# Mutational analysis of a nanobody designed against the response regulator PleD

The surface that this nanobody covers on PleD, a response regulator from Planctomycetia, comprises one face of a helix, the edge of a neighboring strand and part of a second helix. Largely nonpolar, it also carries histidines and an aspartate.

Target sequence: MHFEPTVLVVEDDDAIRHGTAMRLNFNGYKVLTANDGEQGTQLAGQHFPDLILMDIRMPRMDGLTALSLLQQDPRTKDIPVIMISASPGDQEKSLECGAKFFLTKPVPNGSMMAAIESALSVPQI

Starting nanobody: QVQLVESGGRLVQTGGSLRLSCAASGDTLSNYIVGWFRQAPGKEREFVAAIIWSIGYAYYADSVAGRFTISRDNAKNTVALQMNSLKPEDTAIYYCAAHDESSPDFDFDYWGQGTQVTVSS

Here is the predicted structure of the unmutated complex.
Amino acid sequence: MHFEPTVLVVEDDDAIRHGTAMRLNFNGYKVLTANDGEQGTQLAGQHFPDLILMDIRMPRMDGLTALSLLQQDPRTKDIPVIMISASPGDQEKSLECGAKFFLTKPVPNGSMMAAIESALSVPQI
Amino acid sequence: QVQLVESGGRLVQTGGSLRLSCAASGDTLSNYIVGWFRQAPGKEREFVAAIIWSIGYAYYADSVAGRFTISRDNAKNTVALQMNSLKPEDTAIYYCAAHDESSPDFDFDYWGQGTQVTVSS
Repeated sequence: MHFEPTVLVVEDDDAIRHGTAMRLNFNGYKVLTANDGEQGTQLAGQHFPDLILMDIRMPRMDGLTALSLLQQDPRTKDIPVIMISASPGDQEKSLECGAKFFLTKPVPNGSMMAAIESALSVPQI
Repeated sequence: QVQLVESGGRLVQTGGSLRLSCAASGDTLSNYIVGWFRQAPGKEREFVAAIIWSIGYAYYADSVAGRFTISRDNAKNTVALQMNSLKPEDTAIYYCAAHDESSPDFDFDYWGQGTQVTVSS
């Protein structure tokens, strides 16, 4: 039996969102896509993905706001979130808000895949 | 609902070139990601190339990068795959497939029947 984890990609840039989705899909992940934080939190609450890749700077609802909403909801608070930003200065805030990892753009494919594998492999107590 | 038909597959010699075409009907491809996949006998279907129609970005599997080129023709509502420097490993049935960009569920839901490419030694 193959485990096919579901990854939700939240990204407002069409090329980045779809390119990321294709790369994940071709590496064995089922993928959902959202174009802002509001759609991202909605899809997380409807589909319960195994992991979320979340860009910070998006129109309407940014990624940090979306992370906060996910953390407040008992149905989604345990979903690991990897935050992605062009600004390394966003790292401390992201981790303080509950992100599992933080990646600085541009994110090489190998680094993205390694972070996802690590986030999905969190040890159980 | 988009319907896809591939054409252009045939027997070619190693080192040769071949151009595949995917014609769409029932919808325009302007809101789709269109891809090529292939399946060799006894193997799983694998990704070859894809293009995001709206913005023209193309993506390629490592095994074909630099040898294959995917392109779109808006007037003909077609996607083409130009295959150069063909190797026996490229022998497969090639499928055209499409994903509707408006769907949050990323999946290639629409598939053609496939066209056979055979590369002889």

Numbering is sequential along each chain rather than by an antibody scheme. The first helix presents target D14, A15, H18, G19, A21, M22, N25 and F26, the strand V31, L32 and T33, and the second helix L43 and H47. All structures and binding changes are computational predictions, not laboratory measurements. Each mutant is built on and compared with the current lead, initially the starting nanobody.

## 1. S103A

Binder S103, in CDR3, only grazes target T33. Introducing S103A decreases the predicted affinity, and the mutant has no reliable binding pose. So marginal a contact does not explain the loss, although the hydroxyl may help shape the loop.

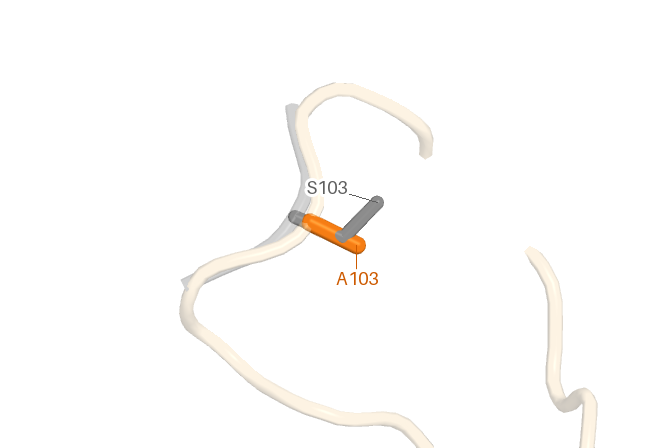
S103A overlaid on the earlier design's pose, with the old side chain gray, the new one orange and no target residue (otherwise blue) close enough to draw. In every panel, a dashed line is a polar contact in that particular model; the text goes by what most predictions agree on, which may be fewer bonds.

## 2. F106L

Binder F106, in CDR3, lies against target A21, M22, N25 and V31 and forms a backbone hydrogen bond with V31. Following F106L, the complex is predicted to be less stable, and its arrangement becomes uncertain. Leucine is hydrophobic but probably cannot fill the space between helix and strand as a flat ring does.

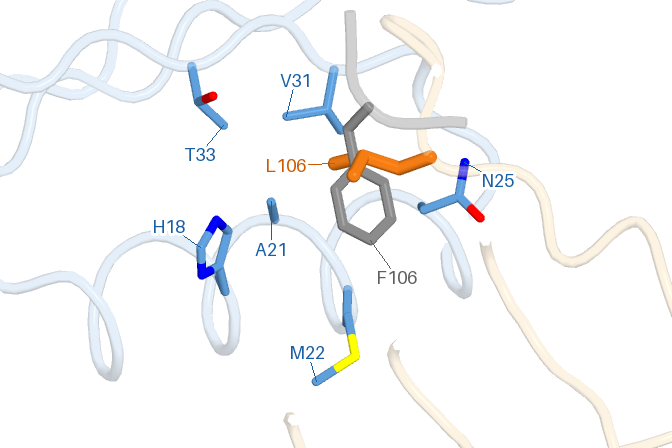
F106L with target H18, A21, M22, N25, V31 and T33.

## 3. I52L

Binder I52, in CDR2, rests on target H18. Modeling suggests that I52L loosens binding, and no dependable pose emerges. The two side chains are isomers, so the position of the branch may matter.

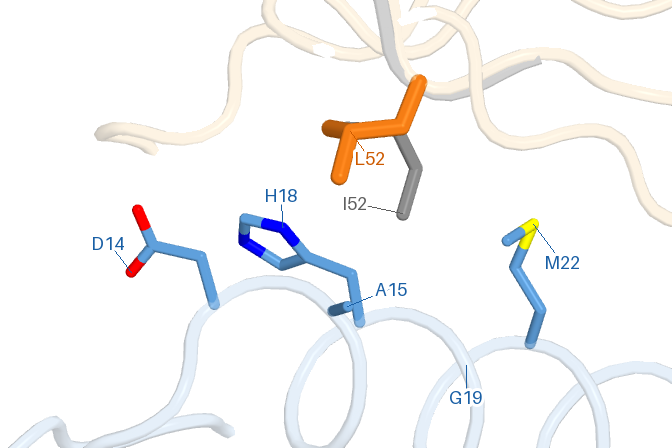
I52L overlaid on the earlier design's pose, with target D14, A15, H18, G19 and M22.

## 4. Y59N

Binder Y59, in CDR2, hydrogen-bonds to the backbone of target A15 and contacts G19 and M22. Introducing Y59N leaves the predicted affinity about the same, and the mutation is not kept. Asparagine retains only the M22 contact, while binder E101 is no longer near target D14. Relief of that like-charge pairing might offset the lost contacts.

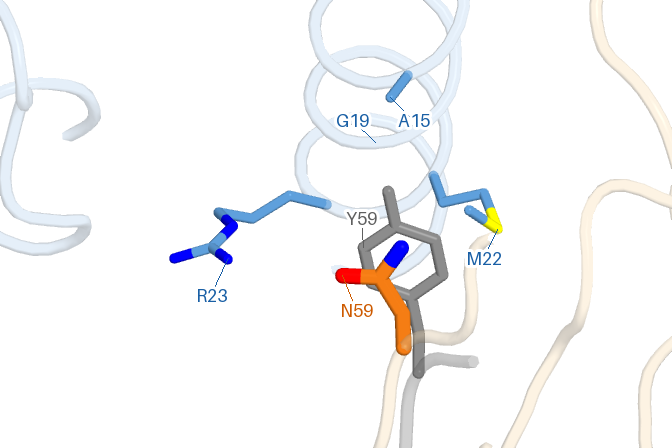
Y59N with target A15, G19, M22 and R23.

## 5. E101L

Binder E101, in CDR3, touches target H18 and places its negative charge near that of target D14. Following E101L, the complex is predicted to be far more stable, and this mutant becomes the current lead. Leucine keeps the H18 contact without the carboxylate, so the gain probably comes from removing repulsion.

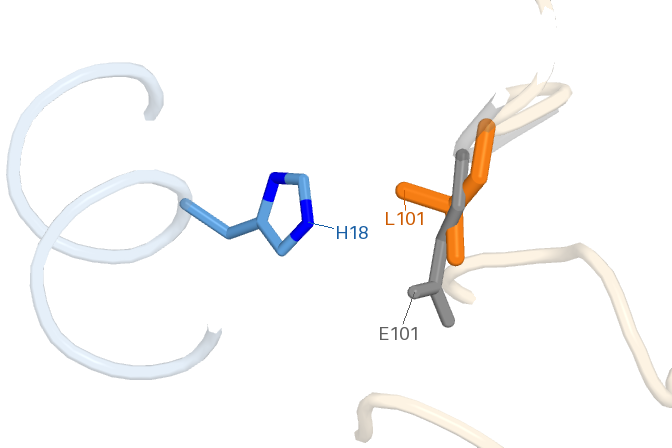
E101L with target H18.

## 6. F108V

In the current lead, binder F108 of CDR3 contacts target M22. Modeling suggests that F108V greatly loosens binding, and the nanobody can no longer be placed reliably. Valine is presumably too short to cover this hydrophobic part of the helix.

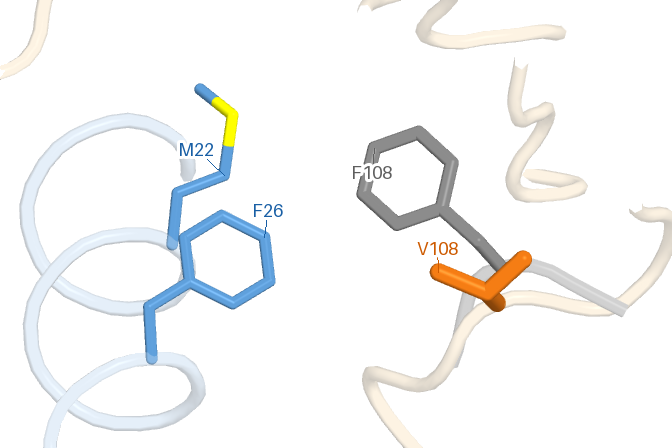
F108V with target M22 and F26.

## 7. P104Y

Binder P104, in CDR3, hydrogen-bonds through its backbone to target T33 and touches L43. Introducing P104Y decreases the predicted affinity. Tyrosine preserves those interactions, adds contacts with target L32 and H47, and hydrogen-bonds to H47. The richer interface does not explain the result; proline's rigidity may be worth more than the added contacts.

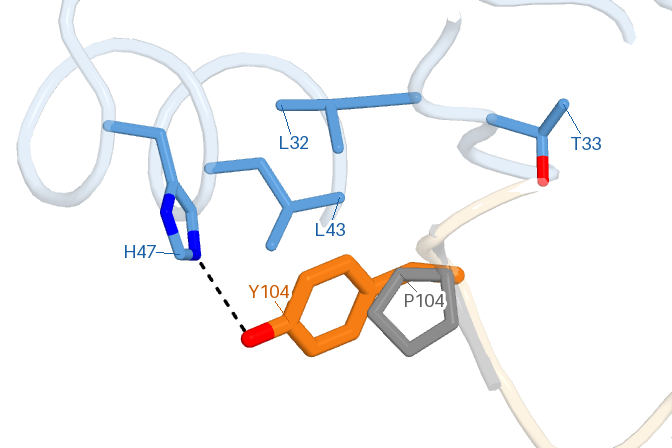
P104Y with target L32, T33, L43 and H47.

## 8. D105E

Binder D105, in CDR3, lies against target L32. Following D105E, the complex is predicted to be more stable, and the mutation joins E101L in the current lead. Glutamate only brushes target V31 and L32, so the contacts offer no clear explanation. Its extra methylene may let the charge sit farther from these nonpolar residues.

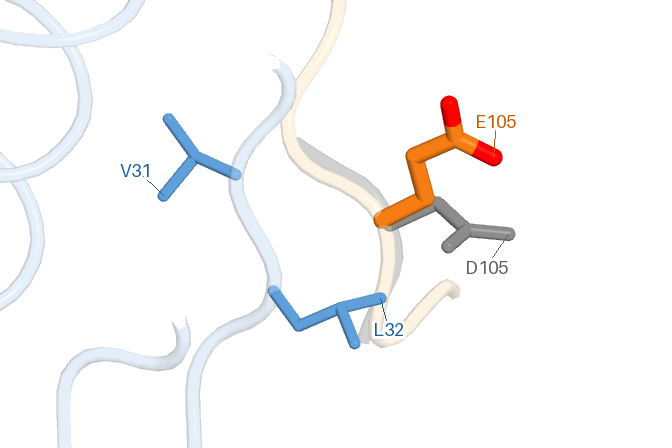
D105E with target V31 and L32.

## 9. Y59H

Binder Y59 now contacts target A15, G19 and M22 and hydrogen-bonds to the backbone of the first two. The modeled complex suggests that Y59H greatly loosens binding. Histidine makes neither bond and touches target F26 instead. Binder A50 and F108 lose target M22, binder I33 and I52 gain it, and binder I55 reaches target A15. Since asparagine was tolerated in the starting design, this wider rearrangement may matter more than the lost bonds alone.

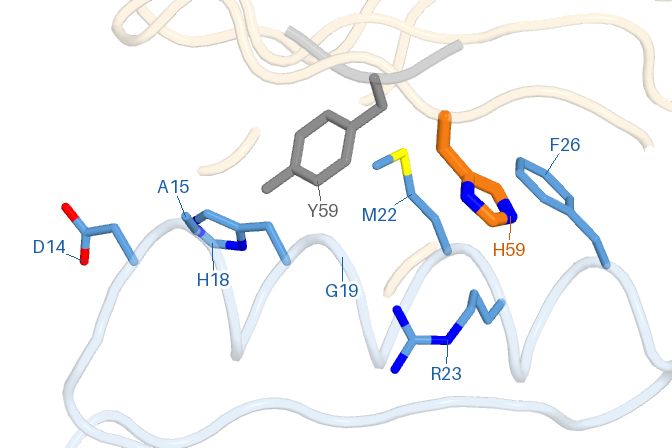
Y59H with target D14, A15, H18, G19, M22, R23 and F26.

## 10. A50V

Binder A50, in CDR2, sits against target M22. Introducing A50V sharply decreases the predicted affinity. Valine still touches M22, and binder I55 gains target A15, but binder F108 loses M22 and binder Y59 loses its bond to target G19. The two added methyl groups probably crowd a closely fitted site.

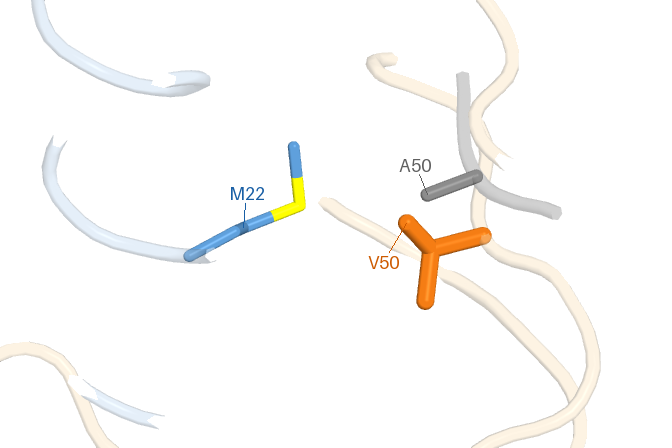
A50V with target M22.

## 11. I33L

Binder I33, in CDR1, contacts target H18. Following I33L, the complex is predicted to be more stable, and the mutation is added to the current lead. Leucine contacts target M22 instead, as does binder framework residue F47. Moving the branch outward appears to enclose the methionine more fully.

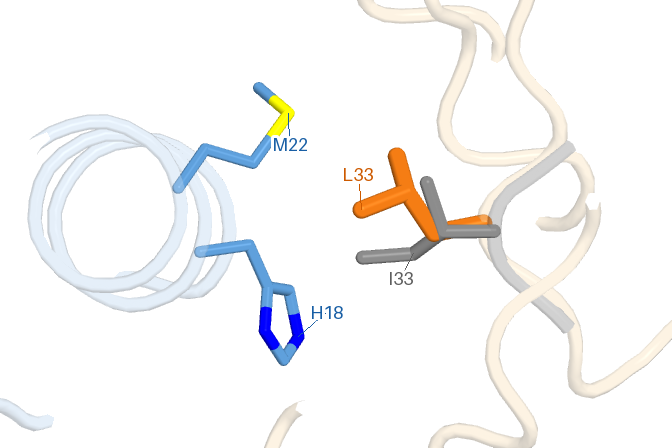
I33L with target H18 and M22.

## 12. F106I

Binder F106 still lies against target A21, M22, N25 and V31. The modeled complex suggests that F106I greatly loosens binding. Isoleucine keeps the backbone bond to target V31 and most of the contacts but trades M22 for T33, while binder F108 loses target F26. Together with F106L, this suggests that the site needs the size and shape of the aromatic ring.

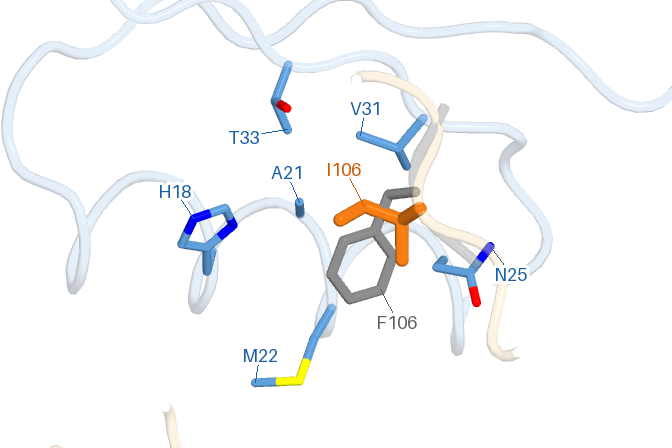
F106I with target H18, A21, M22, N25, V31 and T33.

## 13. L101Q

Binder L101 rests on target H18. Introducing L101Q leaves the predicted affinity essentially unchanged, so leucine stays. Glutamine keeps the contact, binder Y59 and F106 also reach target H18, and binder I52 reaches target A15. Because glutamine resembles glutamate without its charge, the earlier gain more likely reflects neutrality than hydrophobicity.

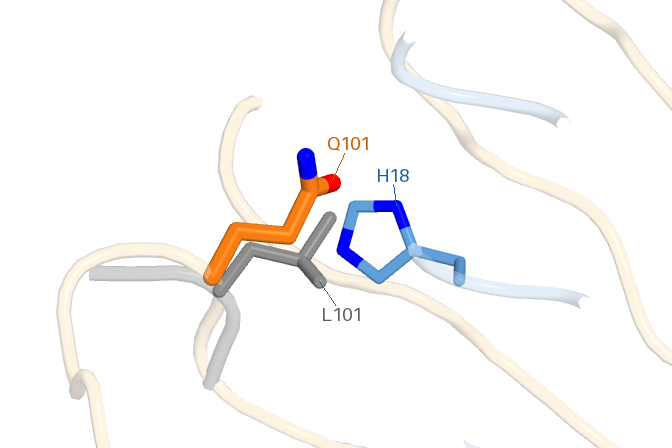
L101Q with target H18.

## 14. L101V

L101V shortens the binder side chain that meets target H18. Following this mutation, the complex is predicted to be about equally stable, and the current lead is unchanged. Valine also touches H18, consistent with a position that accepts neutral residues of varied size.

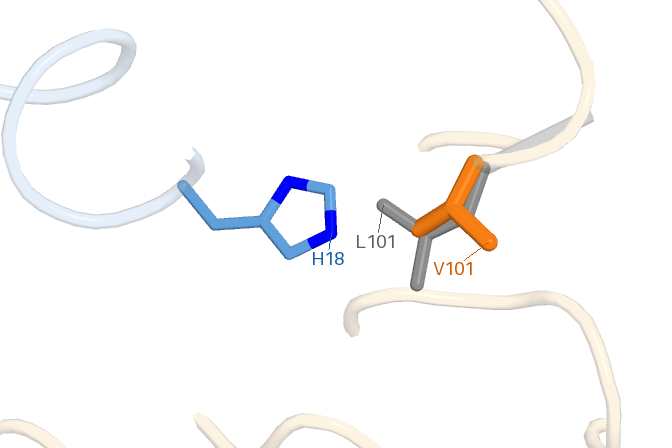
L101V with target H18.

## 15. Y59R

Binder Y59 retains its contacts with target A15, G19 and M22 and both bonds to the helix backbone. The modeled complex suggests that Y59R greatly loosens binding. Arginine touches target G19 and M22 but makes neither bond, the pose shifts, and binder F108 loses target F26. Like histidine, it seems to disturb the neighboring packing, though the tolerance of asparagine in the starting design cautions against calling tyrosine indispensable.

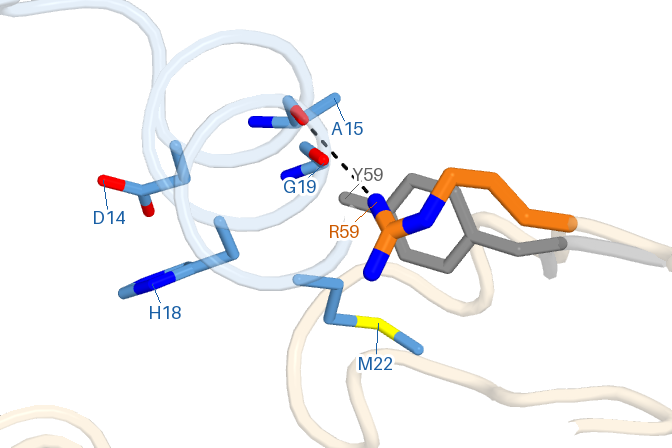
Y59R with target D14, A15, H18, G19 and M22.

## The resulting design and the preferences of the site

The best design combines I33L, E101L and D105E. It is predicted to bind far better than the starting nanobody, and its interface is modeled with confidence.

Final nanobody: QVQLVESGGRLVQTGGSLRLSCAASGDTLSNYLVGWFRQAPGKEREFVAAIIWSIGYAYYADSVAGRFTISRDNAKNTVALQMNSLKPEDTAIYYCAAHDLSSPEFDFDYWGQGTQVTVSS

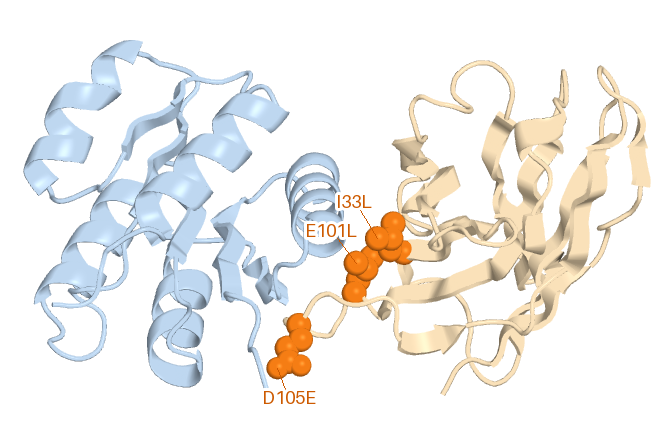
The final complex, with the target pale blue, the binder pale orange and the side chains that differ from the start as orange spheres.

The predictions favor a close hydrophobic fit around target M22, supplied by binder L33, F47, A50, Y59, F106 and F108, with binder F37, F47 and F108 covering target F26. Within the binder, they favor phenylalanine at 106 and 108, a small alanine at 50, leucine at 33, isoleucine at 52 and tyrosine at 59. Position 101, beside target H18 and near D14, does best uncharged, with leucine, glutamine and valine comparable. Along the target strand, the backbones of binder P104 and F106 bond to T33 and V31, and the preferred CDR3 residues are serine at 103, proline at 104 and glutamate at 105.

The predictions disfavor a negative charge near target D14, added bulk at binder position 50, smaller aliphatic residues in place of the CDR3 phenylalanines, and histidine or arginine at binder position 59. At this site, extra contacts alone do not ensure better predicted binding.